The site on this target, Mediator of RNA polymerase II transcription subunit 21 from Zymoseptoria tritici, poses a problem of mixed chemistry. One helix displays greasy methionines and leucines among charged side chains, with an isoleucine and a proline on a nearby loop. A binder has to cover the nonpolar parts without stranding the charges.

Target sequence: MDITDAPRTPPEADEREQYSQCVALIGERMFDDAVLLLRNLVAELEGRDRNAIPSKEFMLQEIGALRLLVHGLEGLGRDEEARRKEEEVEMKQLQLELMG

Starting binder: DRKLLKKLLKIAYNKIKENPGLSDDEIIDELLAILESYLPDDLTKKEIDDFRKLVRQAFKMAKKVYRFKRQ

Structure prediction before any mutation:
């Protein structure tokens, strides 16, 4: 019998669930909650990407989370911060293009 | 400018690919020396520093692409 205290959710599965939760929060216009979770999600994705073999899938996940963070920041009227995050998205898109 | 960054990425990527025996710092120094020679003479110190930061950023991005393609 495998004795694990609880099912271990793979980091990618946890992050996918967190993303879905943030989508729901934005749909409910709970932008403060969404931005808080999205900052954590982006930090976790970027940290994992930094330590992993380069992957287009990681970059797509980062781009998706960053775009959702931009929507949340715009919802709060934090337009300058949203603009800076949009610049991050554009840079990752260029990198992804070069990866082919 | 997106077009400028894209050109810098391609230039940096090709330098990395063509110089497997050079360290990252050696390649970056060569990129900076070459690319700065094309800059207008009337740029401020801040503008030159910003350009150098952009070149270093382009190198880091290109290095990741290079590693991806070799795995």
């Amino acid at each position: 019998m495998d004795i694990t205290d609880a099912p271990r959710t793979p980091p990618e599965a946890d992050e996918r669930e967190q993303y879905s939760q943030c989508v729901a929060l934005i749909g409910e216009r709970m932008f403060d909650d969404a931005v808080l979770l999205l900052r954590n999600l982006v930090a976790e994705l970027e940290g994992r990407d930094r330590n992993a073999i380069p992957s287009k899938e990681f970059m797509l996940q980062e781009i998706g989370a960053l775009r959702l963070l931009v929507h949340g920041l715009e919802g709060l009227g934090r337009d300058e911060e949203a603009r800076r995050k949009e610049e991050e998205v554009e840079m990752k898109q260029l990198q992804l293009e070069l990866m082919g | 400018d997106r077009k400028l960054l894209k050109k810098l990425l391609k230039i940096a990527y090709n330098k990395i690919k063509e110089n497997p025996g050079l360290s990252d710092d050696e390649i970056i120094d060569e990129l900076l020396a070459i690319l700065e020679s094309y800059l207008p003479d009337d740029l401020t110190k801040k503008e030159i520093d910003d350009f150098r930061k952009l070149v270093r950023q382009a190198f880091k991005m290109a290095k990741k692409v290079y590693r991806f393609k070799r795995q």

The 71-residue binder meets the target mainly with its first and third helices. Every structure and outcome here is computed, and no binding has been measured. Each candidate is compared with the reference, the best design so far.

## Candidate 1

Q: On the binder's third helix, M61 touches target M91 and Q95, and F68 lies against target P54, K56 and M99. What do M61H and F68Y do?

A: The modelled interface improves, and this becomes the reference. H61 adds contact with target K92 and hydrogen-bonds to Q95, while Y68 keeps the same partners. Polar rings may suit these partly polar surroundings, though neither replacement is tested alone.

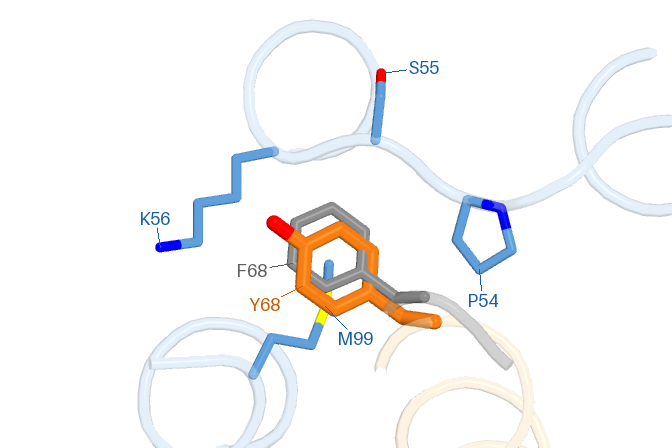
F68Y beside target P54, K56 and M99, with the old side chain gray, the new one orange and target residues blue. Throughout, dashed lines are the polar contacts of just the one model drawn; a bond that most other predictions lack is treated as absent in the text.

## Candidate 2

Q: Binder D50, on the third helix, has no steady contact. What about reversing its charge with D50R?

A: By the model, the binder is more likely to bind, so R50 is kept. It forms a salt bridge with target E87, probably helping by offering that acid a partner in place of another acid.

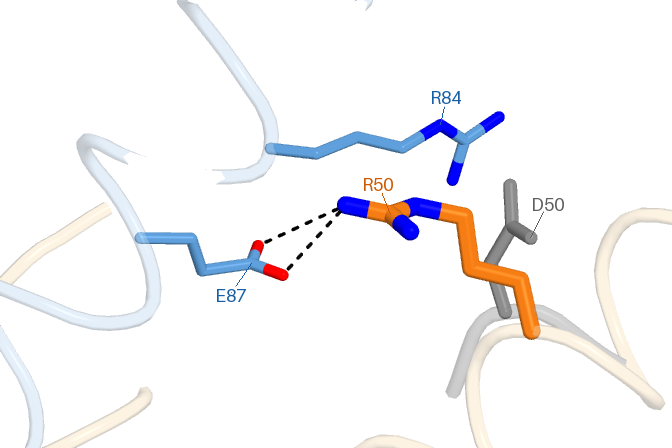
D50R with target R84 and E87.

## Candidate 3

Q: Binder R50 pairs with target E87, A58 grazes target M91, and V65 sits against target Q95, L98 and M99. How do R50L, A58W and V65M fare?

A: The calculation strongly disfavors them and finds no reliable pose. Leucine cannot form the salt bridge, and the two larger side chains may crowd the target helix.

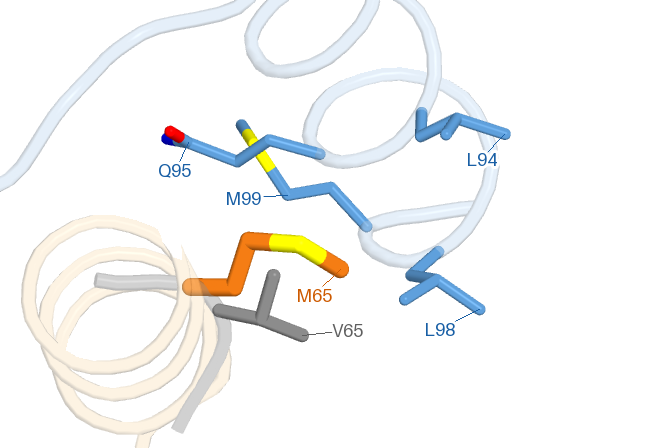
V65M overlaid on the earlier pose, with target L94, Q95, L98 and M99.

## Candidate 4

Q: Binder A58 is close to target M91, while K69 touches target M99 and hydrogen-bonds to the L98 backbone. What follows from A58D and K69V?

A: The modelled interface deteriorates sharply, leaving no trustworthy placement. Aspartate would put charge beside a greasy methionine, and valine has no side-chain hydrogen-bond donor. Either could be responsible.

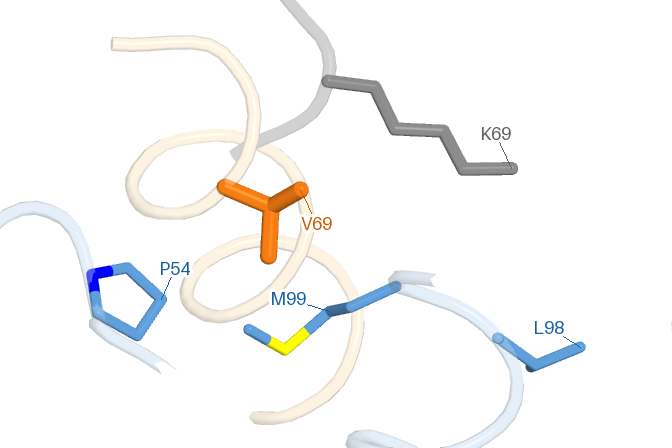
K69V overlaid on the earlier pose, with target P54, L98 and M99.

## Candidate 5

Q: Binder I11 has no steady contact, Q57 brushes target E87 and M91, and R67 skims the target loop at N51 to I53. What happens with I11A, Q57L and R67A?

A: The calculation favors the trio, which is carried forward. L57 now packs against target M91, as does the binder's A58, while A11 and A67 contribute little contact. Better nonpolar cover for the methionine is a plausible explanation.

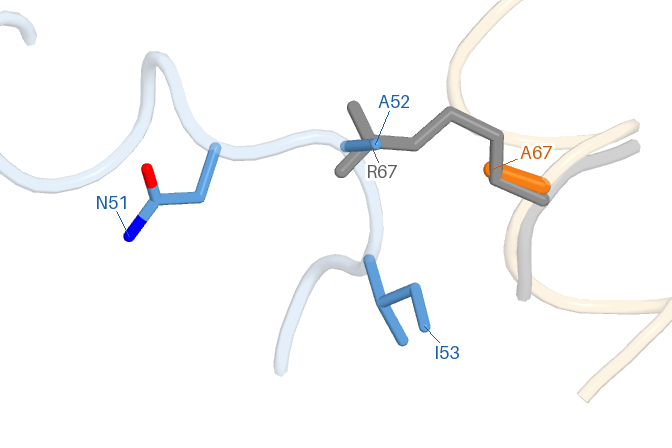
R67A beside target N51, A52 and I53.

## Candidate 6

Q: Binder R50 lies against target R84 while pairing with E87. Binder A67 grazes target I53, and Q71 rests on it. What do R50K, A67G and Q71H bring?

A: This candidate is far less likely to bind, by the model, and has no dependable pose. Lysine preserves the charge and glycine may loosen the helix, but the contacts do not identify a cause.

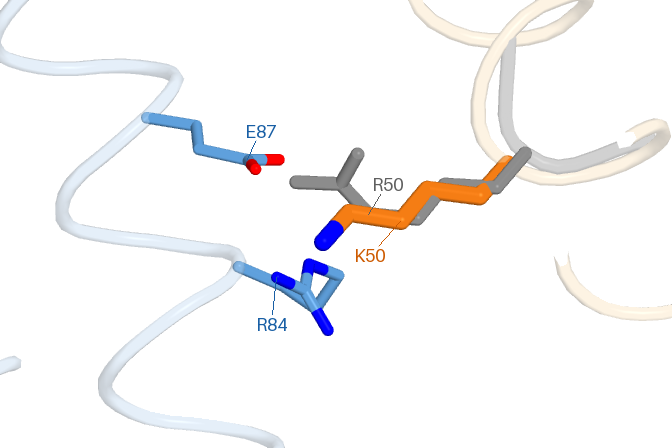
R50K overlaid on the earlier pose, with target R84 and E87.

## Candidate 7

Q: Binder L5, on the first helix, and A58, on the third, both touch target M91. What if they become L5G and A58L?

A: The modelled interface deteriorates. L58 still reaches target M91, but G5 only brushes target L94, and the binder's L9 loses M91 too. Extra bulk on one helix apparently fails to make up for its removal from the other.

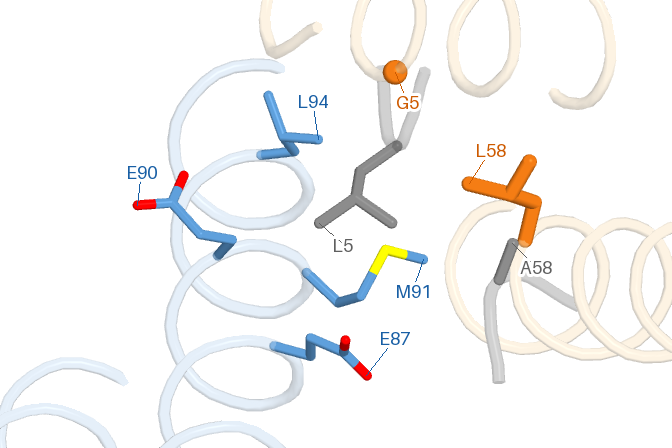
L5G and A58L with target E87, E90, M91 and L94.

## Candidate 8

Q: Binder Y68 covers target P54, K56 and M99, and the terminal Q71 touches target I53. How does the model respond to Y68L and Q71E?

A: It disfavors them heavily and cannot place the binder with confidence. Leucine may be too small to replace the ring, or the new charge may sit poorly beside the isoleucine.

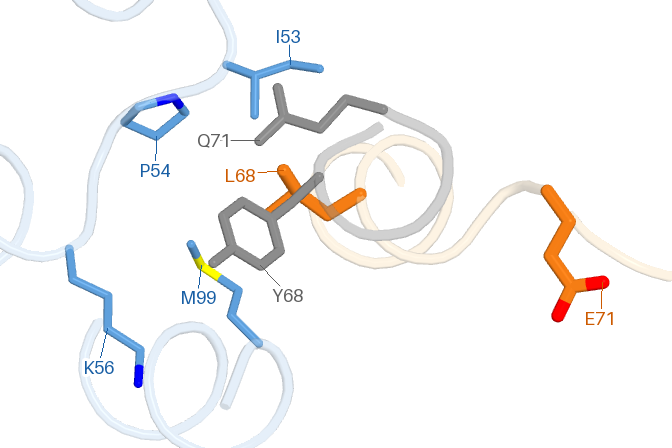
Y68L and Q71E with target I53, P54, K56 and M99.

## Candidate 9

Q: Binder K64 makes a salt bridge and a backbone hydrogen bond with target D49, and touches target P54 and Q95. Binder R70 has no steady partner. What comes of K64R and R70N?

A: The modelled interface improves, and both enter the reference. R64 repeats the lysine's contacts and N70 makes no lasting ones, so the contacts leave this gain unexplained.

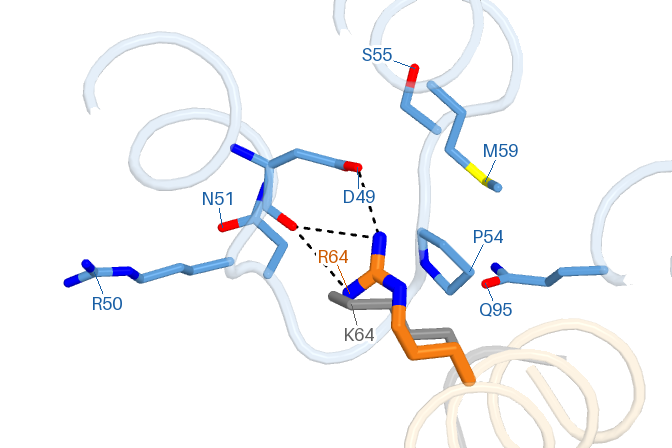
K64R with target D49, P54, Q95 and their neighbors.

## Candidate 10

Q: Binder R50 pairs with target E87 but lies near the like charge of target R84. Binder R64 holds target D49, P54 and Q95. What about R50H and R64G?

A: The pair is favored by the calculation and becomes the reference. H50 packs against target R84 and hydrogen-bonds to E87, while G64 gives up the D49 bonds. Binder K46, L54 and L57 gain target E80, E87 and E88, respectively. A mostly neutral histidine may ease repulsion, and glycine may let the helix settle differently.

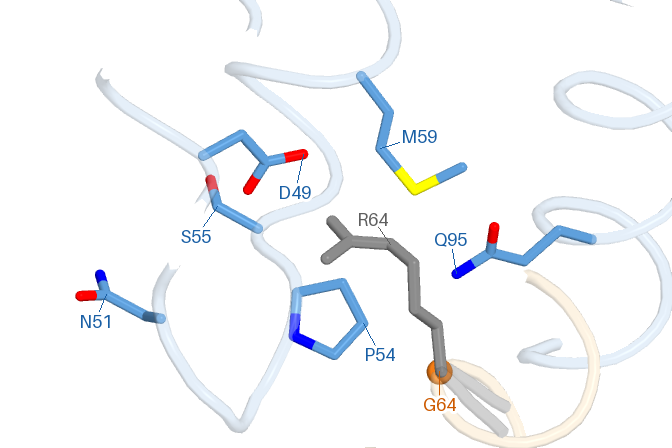
R64G with target D49, P54, Q95 and their neighbors.

## Candidate 11

Q: Binder L9 nestles among target M91, L94 and L98, and L54 rests on target E87. What do L9M and L54F change?

A: Binding becomes less likely, by the model. M9 keeps the same partners, but F54 shifts to target M91. The contact of binder L57 with target E88 goes, as does the salt bridge from binder R2 to target E90, suggesting that the ring disturbs the fit.

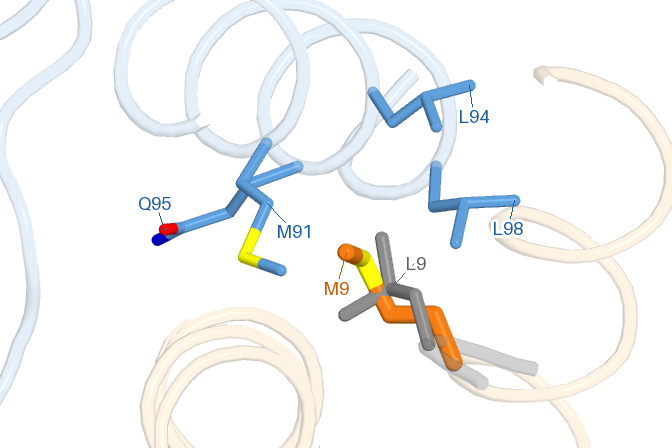
L9M with target M91, L94, Q95 and L98.

## Candidate 12

Q: Binder L9 occupies that nonpolar patch, K46 pairs with target E80, and L54 touches target E87. What is the effect of L9D, K46Q and L54Y?

A: The modelled interface deteriorates badly, with no credible pose. Burying aspartate among greasy side chains is the likeliest cost, although the other replacements may contribute.

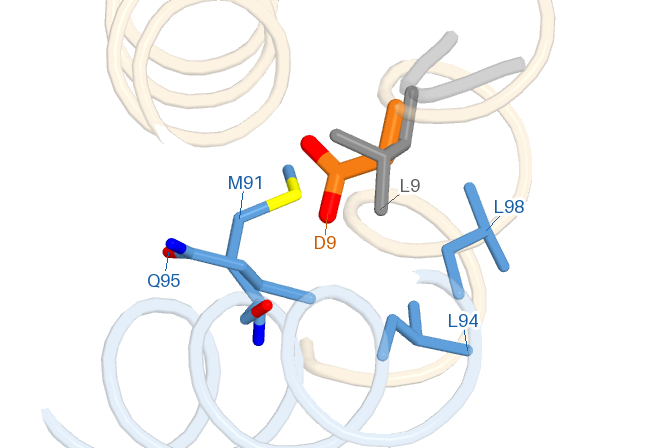
L9D overlaid on the earlier pose, with target M91, L94, Q95 and L98.

## Candidate 13

Q: Binder L57 touches target E88 and M91, while G64 only skims target P54 and Q95. How do L57Y and G64M turn out?

A: They are strongly disfavored by the calculation. Both new side chains pack against those same partners, but binder K46, L54 and Y68 lose target E80, E87 and P54, respectively. The added bulk may shift the third helix, though long side chains fit at 64 in earlier references.

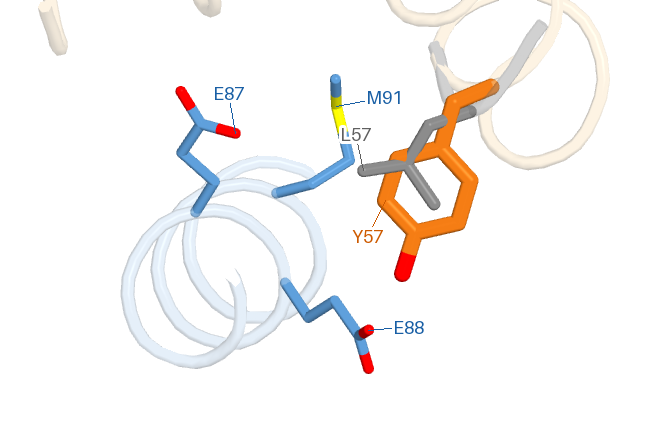
L57Y with target E87, E88 and M91.

## Candidate 14

Q: Binder L5 contacts target M91, and V65 meets target Q95, L98 and M99. What happens when L5F and V65Y put rings there?

A: The model rates binding as much less likely and settles on no reliable arrangement. One or both rings may be too large for the space between the helices.

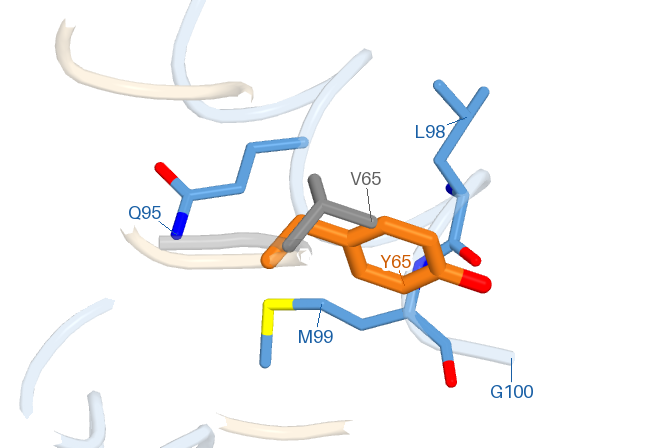
V65Y overlaid on the earlier pose, with target Q95, L98, M99 and G100.

## Candidate 15

Q: Binder K46 forms a salt bridge with target E80. What does K46N do alone?

A: The modelled interface is about as good as before, and the reference stays. N46 has no steady contact, so the bridge seems to be worth little, as is common for exposed charge pairs.

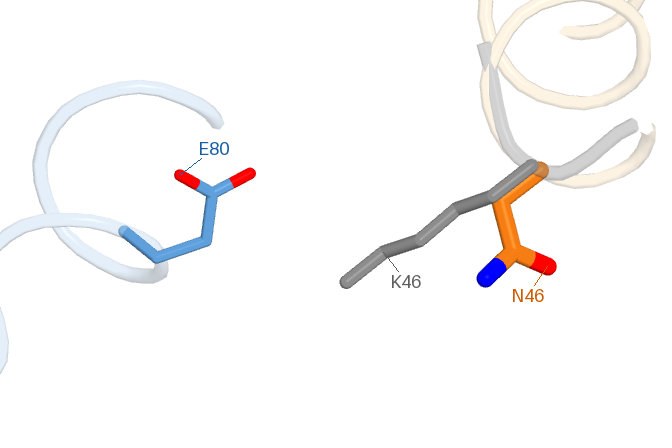
K46N with target E80.

## Candidate 16

Q: Binder D29, on the second helix, has no steady contact. H61 touches target M91, K92 and Q95, hydrogen-bonding to the last. What about D29E and H61A?

A: The calculation has no real preference, so neither is kept. E29 also lacks contacts, and A61 retains target M91 and Q95. The hydrogen bond and the K92 contact appear dispensable.

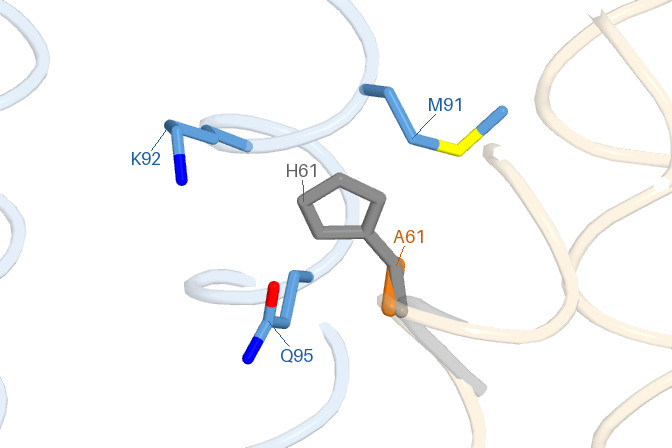
H61A with target M91, K92 and Q95.

## Candidate 17

Q: Binder H50 engages target R84 and E87, and H61 spans target M91, K92 and Q95. How do H50R and H61N compare?

A: This candidate is less likely to bind, by the model. R50 again sits near the positive target R84, now without an E87 salt bridge. N61 loses target K92 and hydrogen-bonds to the M91 backbone. Uncompensated repulsion could explain why arginine helps earlier but is in a weaker design here, though N61 may share the cost.

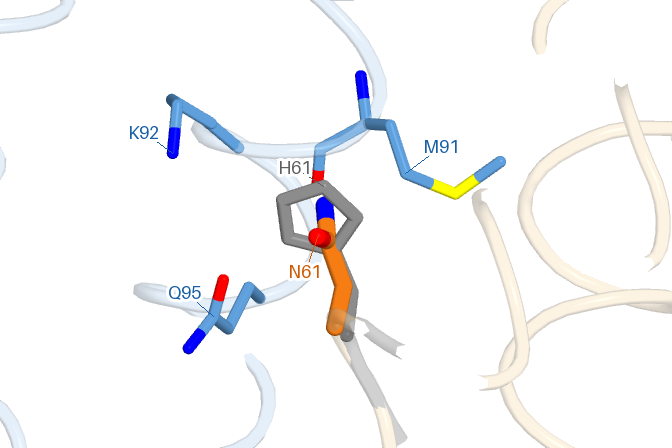
H61N with target M91, K92 and Q95.

## Candidate 18

Q: Binder K10 grazes target L98, L54 touches target E87, and A58 touches target M91. What results from K10Q, L54G and A58G?

A: The modelled interface deteriorates severely, and the pose becomes uncertain. Two glycines a turn apart remove packing surface and probably destabilize the third helix.

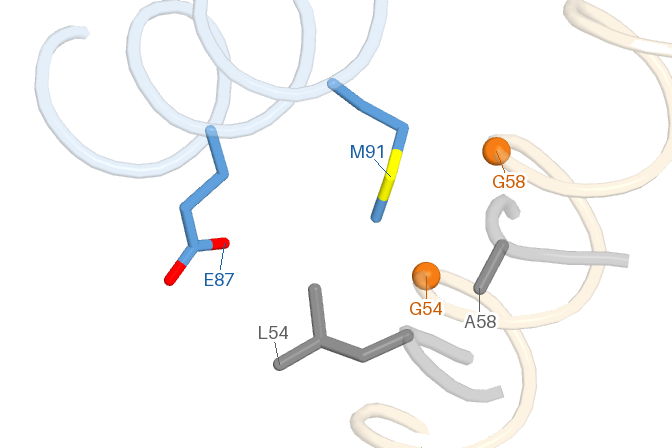
L54G and A58G overlaid on the earlier pose, with target E87 and M91.

## Candidate 19

Q: Binder K10 just reaches target L98, and Y68 covers target P54, K56 and M99. What do K10Y and Y68F do?

A: By the model, binding is about equally likely, and the reference stands. Y10 packs against target L98, while F68 exchanges target P54 for I53. The hydroxyl at 68 seems unnecessary, unless Y10 offsets its loss.

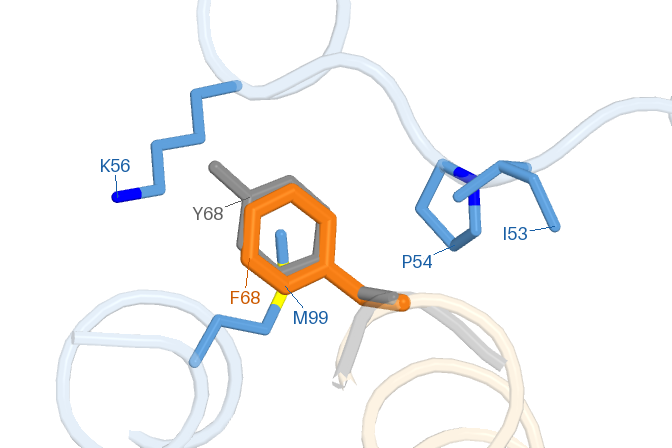
Y68F with target I53, P54, K56 and M99.

## What the predictions favor

The best design is candidate 10, whose modelled interface is confident and far better than the starting one. It carries I11A, D50H, Q57L, M61H, K64G, R67A, F68Y and R70N.

Final binder: DRKLLKKLLKAAYNKIKENPGLSDDEIIDELLAILESYLPDDLTKKEIDHFRKLVRLAFKHAKGVYAYKNQ

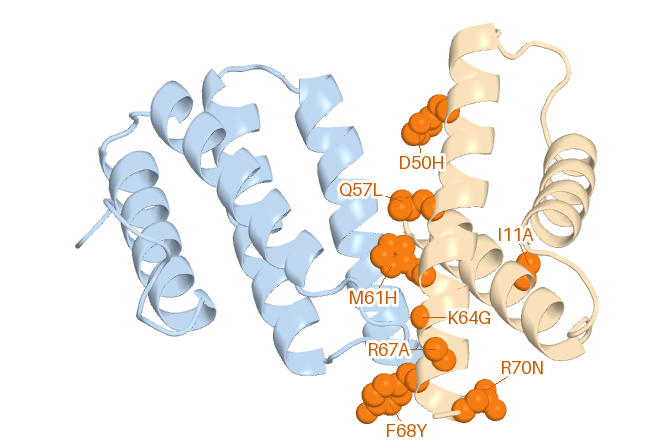
The final complex, with the target pale blue, the binder pale orange and side chains that differ from the start as orange spheres.

The predictions favor a snug nonpolar cover over target M91, L94, L98 and M99. On the binder, that means leucines at 5, 9 and 57, alanine at 58 and valine at 65, with another leucine at 54 against target E87. An aromatic ring at binder 68 spans the target's loop and M99, and K69 hydrogen-bonds to the target L98 backbone. Binder 50 seems best served by a side chain such as histidine, which can bond to target E87 without repelling R84.

The salt bridges to target D49 and E80 and the hydrogen bond from binder H61 look optional. The predictions argue against acids in the nonpolar patch, large rings at binder 5, 54, 57, 58 or 65, and glycine at 5, 54 or 58. Most of these replacements are tested in combination, so the overall pattern is firmer than the verdict on any single position.